Substitutions in a minibinder against a peroxiredoxin

The target was a peroxiredoxin from Pseudomonadota.

Target sequence: MRLFAVVLATTVAATPLAAQQTIGQPAGNFRLTDVSGKNVSLADYRGRPVVIEWNNPGCPFVQKHYNSGNMQKTQAQARAGGAVWLTVNSSAPGKQGHMTPAEAQAFVASAKATPTNYLLDPKGVVGKGYGAKTTPHLYIVDGTGRLVYQGGIDDKPTSNASDIAGARNHVLAALGEMKAGKPVSVAETRPYGCSVKYAE

Starting binder sequence: MRAKIFRFRLKDKKGKTVYAKVIAREDGEVEIYIYVRENGKDRELDYVIMYLPGITAEELIGFLKKFGLTFEEYEEEEVQ

Predicted complex (target, then binder):
């Protein structure tokens, strides 16, 4: 009687470490240049909530929120409540949504957007370090530097502006809870939109 | 979970052939992979995720036009 020991040789392909941030942990610091040439780091804004928005003006899901005015209204309400708003563009050169500083300034002006800074990340280092998957993709960092929200802007993951009126805005809901001294009740949602246009 | 898979053949504005694979799940999740075929290999151009229960091929054709992609043909199948 022969006993066969079947050794399953599992080839473990080296899995790249997924770049991402963890709710309740310190958010990764970064330094980027804004469209005016100012150096900005996340740590410069300690003591205030920081909303971080991944942006690509060529994406229909970004256009949903900018053409309707919803993103601008969200930005304005967040800032009126004392938050910092950082808009980040991680589109690589030659990809959809890649902008020079002058083009990004023109976008902000024409959209009548009110970010605290519009930041350029053409090498994608910050976007990849955050695990930013889509545009839009939203993060909220509290005044102590801890991540308290990551995901989509709202609970209507379509490209249709008609869905905005009935949507729960996750960013404004989280900021409202933080101002009330409450934990963020919906701390993580699946982002929706187009992929971030990183270099290949 | 039940899903419909759509496989589109499309043209971009320059007349280059572009493909889209769409996985439309029963719960309304819709994944769209937009890619080109070069030297027998697929290269992803874009990935989209949205939620629209019961999305039809006609609605997908209309959505893909937002990417400058013009419909030529599609196949559809249902999977478990």
């Amino acid at each position: 009687m022969r006993l066969f020991a079947v050794v399953l040789a599992t080839t473990v392909a080296a899995t790249p470490l997924a770049a991402q941030q963890t709710i309740g942990q310190p958010a990764g610091n970064f330094r980027l240049t804004d469209v005016s040439g100012k150096n900005v780091s996340l740590a410069d804004y300690r003591g205030r909530p920081v909303v971080i928005e991944w942006n690509n003006p060529g994406c229909p899901f970004v256009q949903k929120h900018y053409n309707s005015g919803n993103m601008q209204k969200t930005q304005a309400q967040a800032r009126a409540g004392g938050a910092v708003w950082l808009t980040v563009n991680s589109s690589a050169p030659g990809k959809q949504g890649h902008m020079t500083p002058a083009e990004a300034q023109a976008f902000v002006a024409s959209a009548k957007a009110t970010p605290t800074n519009y930041l350029l990340d053409p090498k994608g280092v910050v976007g990849k370090g955050y695990g930013a998957k889509t545009t839009p993709h939203l993060y909220i960092v509290d005044g102590t530097g801890r991540l308290v929200y990551q995901g989509g802007i709202d609970d209507k993951p379509t490209s249709n502006a008609s869905d905005i009126a009935g949507a729960r805005n996750h960013v404004l809901a989280a900021l409202g809870e933080m101002k009330a001294g409450k934990p963020v009740s919906v701390a993580e949602t699946r982002p929706y939109g187009c992929s971030v246009k990183y270099a290949e | 979970m039940r899903a419909k898979i759509f496989r589109f053949r499309l043209k971009d504005k320059k007349g280059k052939t572009v493909y889209a694979k769409v996985i439309a799940r029963e719960d309304g999740e819709v994944e769209i992979y937009i890619y080109v075929r070069e030297n027998g290999k697929d290269r992803e151009l874009d990935y989209v995720i949205m939620y629209l229960p019961g999305i039809t091929a006609e609605e997908l054709i209309g959505f893909l036009k937002k990417f400058g992609l013009t419909f030529e043909e599609y196949e559809e199948e249902e999977v478990q």

All structures and outcomes here were predicted by computation, and none was measured in a laboratory.

The first design, Tyr47Ile/Tyr74Glu, ranked lower than the starting binder, which remained the incumbent. It removed aromatic rings from the binder's fourth and fifth strands, putting a branched aliphatic side chain in one place and an acid in the other. Neither binder could be placed reliably on the target, so contacts could not explain the loss or divide it between the substitutions.

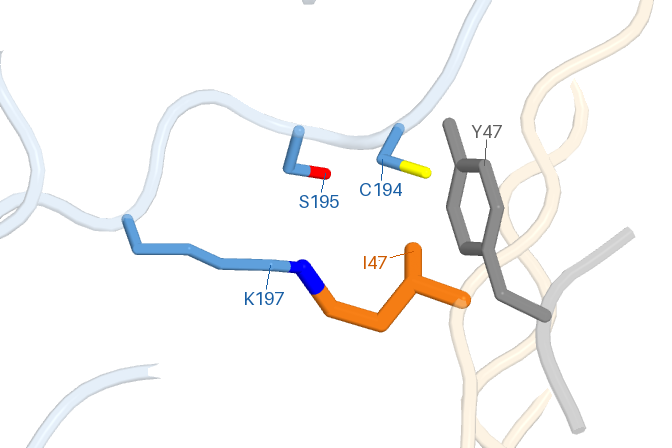
Tyr47Ile near target Cys194, Ser195 and Lys197, with the old binder laid onto the new pose, the old side chain gray, the new one orange and target residues blue. In every panel, a dashed line is a polar contact in that particular model; the description keeps to bonds found in a majority of the models.

Lys66Arg, in the binder's helix, left the ranking about level. It kept the positive charge while trading an amine for a broader guanidinium group. The pose stayed uncertain, and lysine was retained.

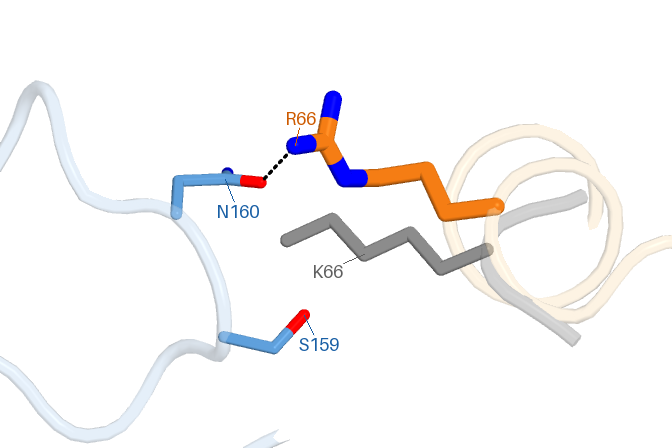
Lys66Arg near target Ser159 and Asn160, with the old binder overlaid on the new pose.

Asp46Tyr was disfavored by the calculation. A small acid on the binder's fourth strand became a large, neutral aromatic residue, but there was no trustworthy pose to show whether charge or size mattered.

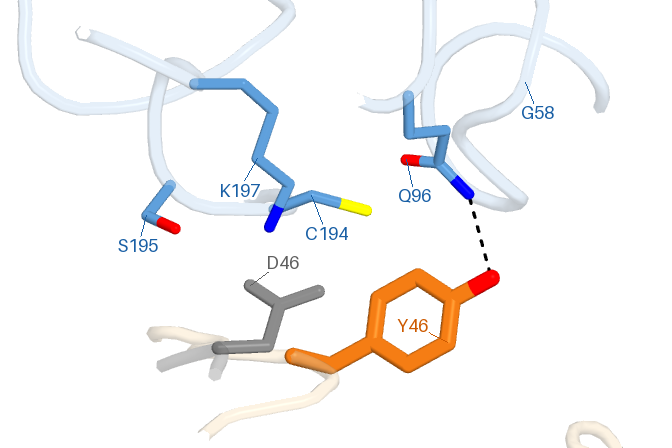
Asp46Tyr with target Gln96, Cys194, Ser195 and Lys197.

Asp46Leu also ranked lower, again without a settled pose. Since both an aromatic and an aliphatic replacement had lost ground, a reasonable inference was that the aspartate itself contributed something, perhaps its charge.

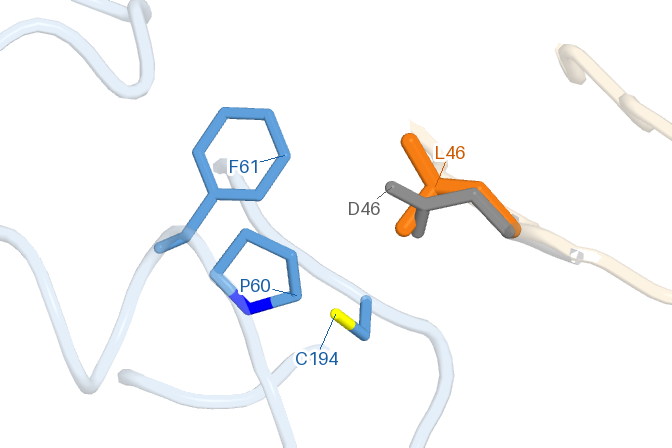
Asp46Leu near target Pro60, Phe61 and Cys194, with the old binder overlaid on the new pose.

Phe67Asn made little difference to the ranking and was not kept. It replaced a hydrophobic ring on the binder's helix with a small amide that made no consistent contact with the target. With the incumbent's own placement in doubt, the tie said little about what the ring could do in a well-formed interface.

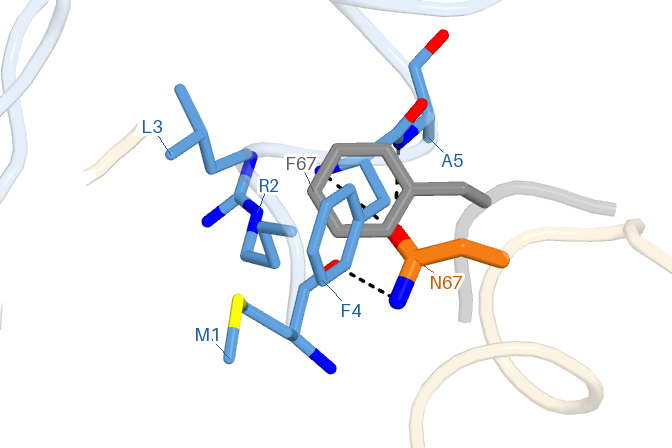
Phe67Asn near target Met1 through Ala5, with the old binder superimposed on the new pose.

For Ile49Met, the predicted effect was negative. Neither version had a dependable pose to account for this. Beta-branched residues such as isoleucine generally suit strands, so flexible methionine may have supported the binder's fourth strand less well.

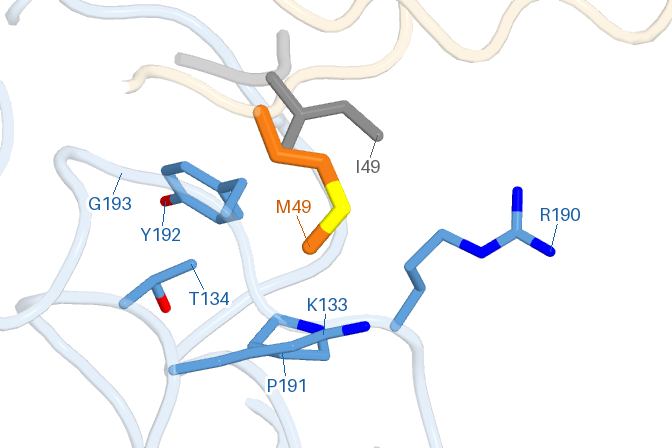
Ile49Met with target Thr134 and Arg190 through Gly193.

Leu52Gln ranked far higher and became the incumbent. Where the leucine version had no clear placement, the glutamine, in the loop after the binder's fourth strand, rested against target Thr158 and hydrogen bonded to target Ser159, including its backbone. An amide can donate and accept hydrogen bonds, which leucine's side chain cannot, and this plausibly helped seat the binder against a polar loop of the target.

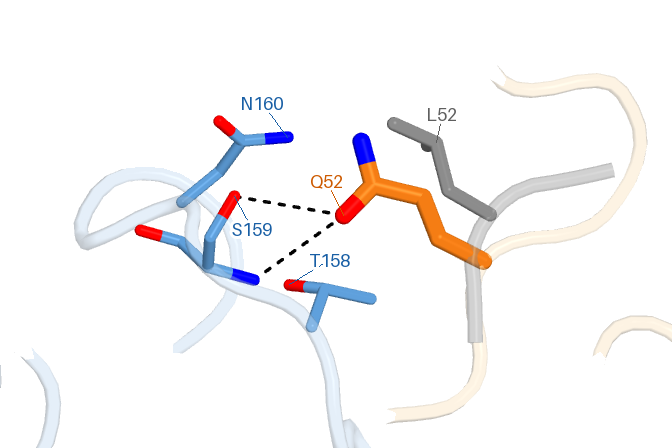
Leu52Gln with target Thr158, Ser159 and Asn160.

Phe67Ile was strongly disfavored. In the incumbent, the binder's phenylalanine lay against target Pro60 and Cys194, whereas isoleucine reached only Pro60. Binder Met50 also lost its contact with target Ser159, and binder Gln52 lost its hydrogen bonds to that serine. Now that the pose was defined, the ring appeared to bridge a helix and a strand of the target, a job for which isoleucine was probably too short.

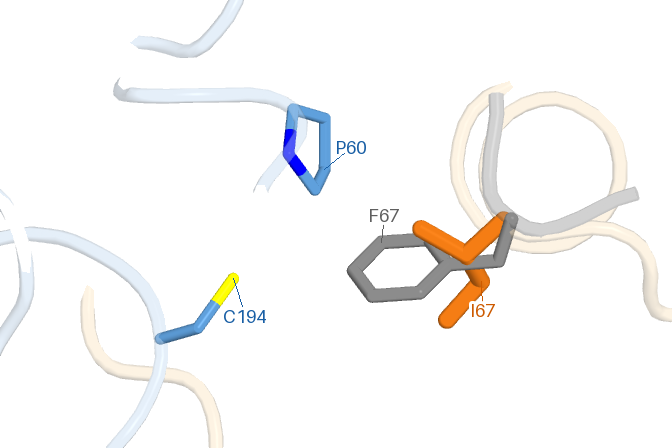
Phe67Ile with target Pro60 and Cys194.

The calculation favored Glu29Lys/Gly68Asn, and both substitutions joined Gln52 in the incumbent. One reversed a charge on the binder's third strand, and the other replaced a flexible loop glycine. Neither position touched the target consistently before or after, so direct contacts did not explain the gain, and neither substitution could be credited alone.

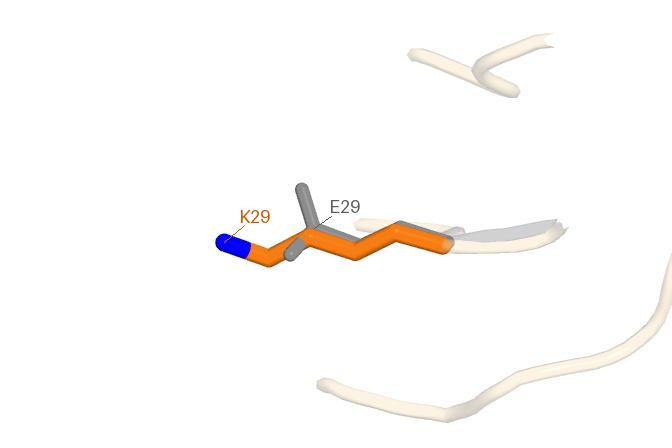
Glu29Lys, with no target residue near enough to be drawn.

Met50Leu/Gln52Arg had a large negative predicted effect. On the binder's fourth strand, methionine had touched target Phe61 and Ser159, while leucine kept only Phe61. Arginine gave up the glutamine's packing against target Thr158 and its hydrogen bonds to Ser159, and found no lasting partner of its own. Elsewhere, binder Tyr51 gained contact with target Tyr192, and binder Lys66 gained hydrogen bonds to target Ser159 and Asn160, but these did not compensate. The long, charged arginine may have fitted poorly where a neutral amide had sat, although its effect was not separated from the leucine's.

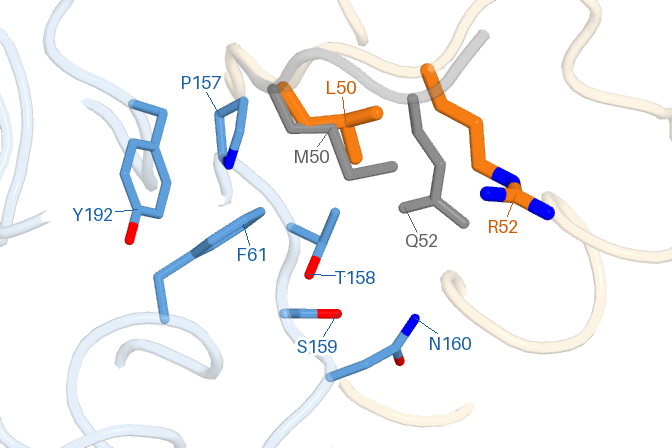
Met50Leu/Gln52Arg with target Phe61, Pro157 through Asn160, and Tyr192.

Phe63Val ranked higher and was carried forward. The ring on the binder's helix had pressed against target Phe61 and Ser159, whereas valine only grazed Ser159. Around it the interface shifted. The backbone of binder Tyr47 gained a hydrogen bond to target Ser195, binder Tyr51 met target Tyr192, and binder Lys66 hydrogen bonded to target Ser159. In exchange, binder Val48 left target Cys194, binder Met50 left target Ser159, and binder Gln52 lost its bond to that serine's backbone. Removing bulk may have let the neighboring residues settle more favorably, which would explain how a residue could touch less of the target and still improve the design.

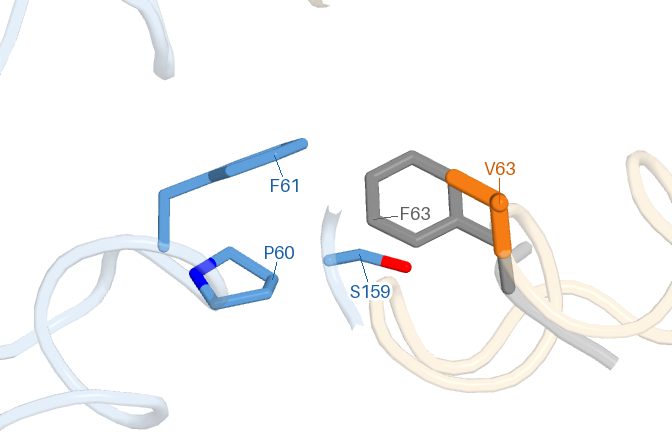
Phe63Val with target Pro60, Phe61 and Ser159.

Tyr51Phe/Val63Met ranked far below the new incumbent. On the binder's fourth strand, phenylalanine preserved the tyrosine's backbone hydrogen bond with target Pro157 and its packing against target Pro157, Arg190 and Tyr192. Methionine, like valine, only brushed target Ser159. The contacts therefore left the drop unexplained, and the missing hydroxyl, the longer helix side chain or both could have been responsible.

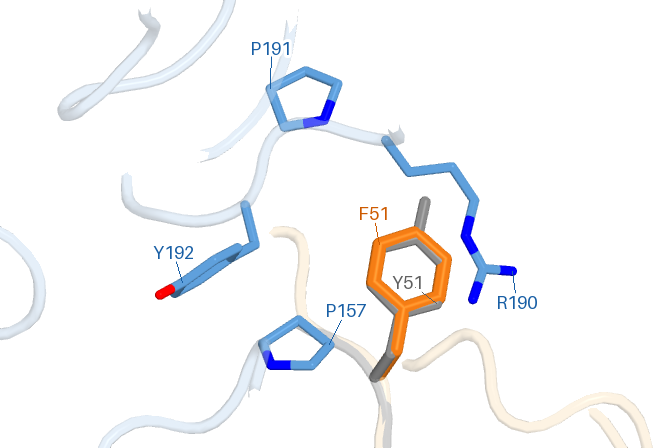
Tyr51Phe with target Pro157, Arg190, Pro191 and Tyr192.

The predicted effect of Asp46Phe was negative. The binder's aspartate had formed a salt bridge with target Lys197, and phenylalanine exchanged that for packing against target Gln96. Tyrosine, leucine and phenylalanine had now all ranked below aspartate, consistent with a preference for a negative charge opposite the lysine, although the earlier two had been tried before the pose was clear.

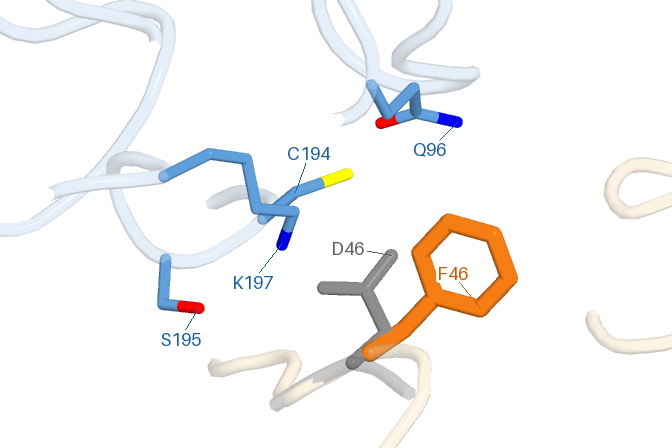
Asp46Phe with target Gln96, Cys194, Ser195 and Lys197.

Met50Gln/Phe67Trp was heavily disfavored by the calculation. Glutamine still touched target Phe61, but brought a polar amide to a spot that had held a hydrophobic side chain. Tryptophan kept the phenylalanine's contacts with target Pro60 and Phe61 and added a hydrogen bond to target Ser159, while losing target Cys194, which binder Val48 picked up. Binder Lys66 lost both its packing against target Pro60 and a hydrogen bond to Ser159. The larger ring may have displaced the lysine, though the glutamine could also have contributed to the decline.

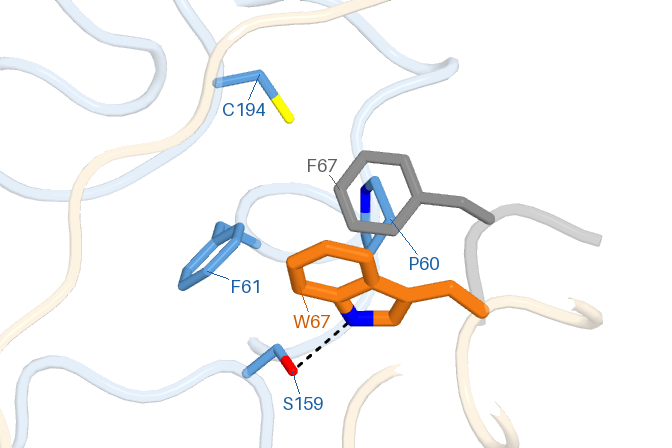
Phe67Trp with target Pro60, Phe61, Ser159 and Cys194.

Tyr51Ile/Phe67Met ranked much lower. In the incumbent, binder Tyr51 had lain against target Pro157, Arg190 and Tyr192, and binder Phe67 against target Pro60, Phe61 and Cys194. With both rings gone, the binder could no longer be positioned with confidence. Flat aromatic faces generally pack well against prolines and other rings, so the pair of substitutions probably removed at least one anchor.

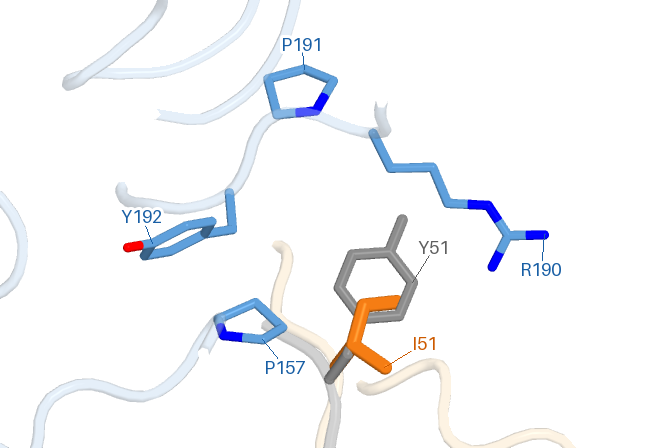
Tyr51Ile with target Pro157, Arg190, Pro191 and Tyr192.

The best design overall was Glu29Lys/Leu52Gln/Phe63Val/Gly68Asn, which ranked far higher than the start and had a confidently predicted interface.

Final binder sequence: MRAKIFRFRLKDKKGKTVYAKVIAREDGKVEIYIYVRENGKDRELDYVIMYQPGITAEELIGVLKKFNLTFEEYEEEEVQ

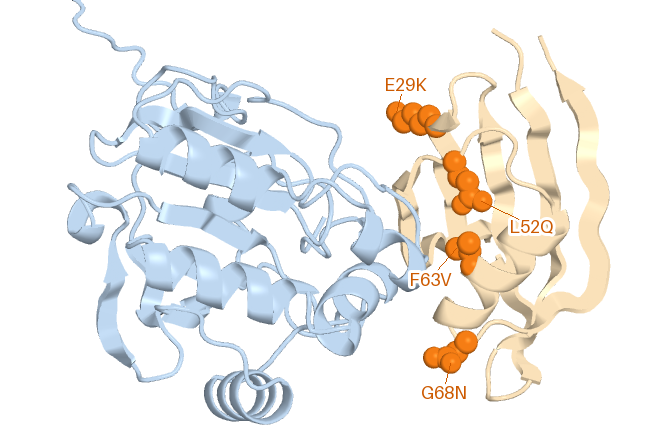
The whole final complex, with the target pale blue, the binder pale orange and the side chains that differ from the start shown as orange spheres.

Taken together, the predictions favored a binder that laid a strand along target Gly193 to Ser195 and onward to Pro157. Binder Tyr47, Ile49 and Tyr51 made backbone-to-backbone hydrogen bonds with target Ser195, Gly193 and Pro157, respectively. On that binder strand, the favored pattern was an acid at position 46 facing target Lys197, hydrophobic Val48 and Met50 against target Phe61, isoleucine over methionine at 49, and tyrosine at 51 against target Pro157, Arg190 and Tyr192.

From the binder's helix, the predictions favored phenylalanine at 67 to cover target Pro60, Phe61 and Cys194, and a small valine at 63, with Lys66 supplying hydrogen bonds to target Ser159 and Asn160. A neutral, polar glutamine at binder position 52 was strongly favored over leucine, although it was not among the main contacts of the final complex. The changes to avoid, by the same predictions, were replacing the acid at 46 with an aromatic or aliphatic residue, putting a bulky ring at 63, and shortening Phe67 to isoleucine. Replacing Met50 or Tyr51, or introducing Arg52, Met63, Trp67 or Met67 into the binder, was also disfavored, but each was tried only alongside another substitution, so those warnings were less certain.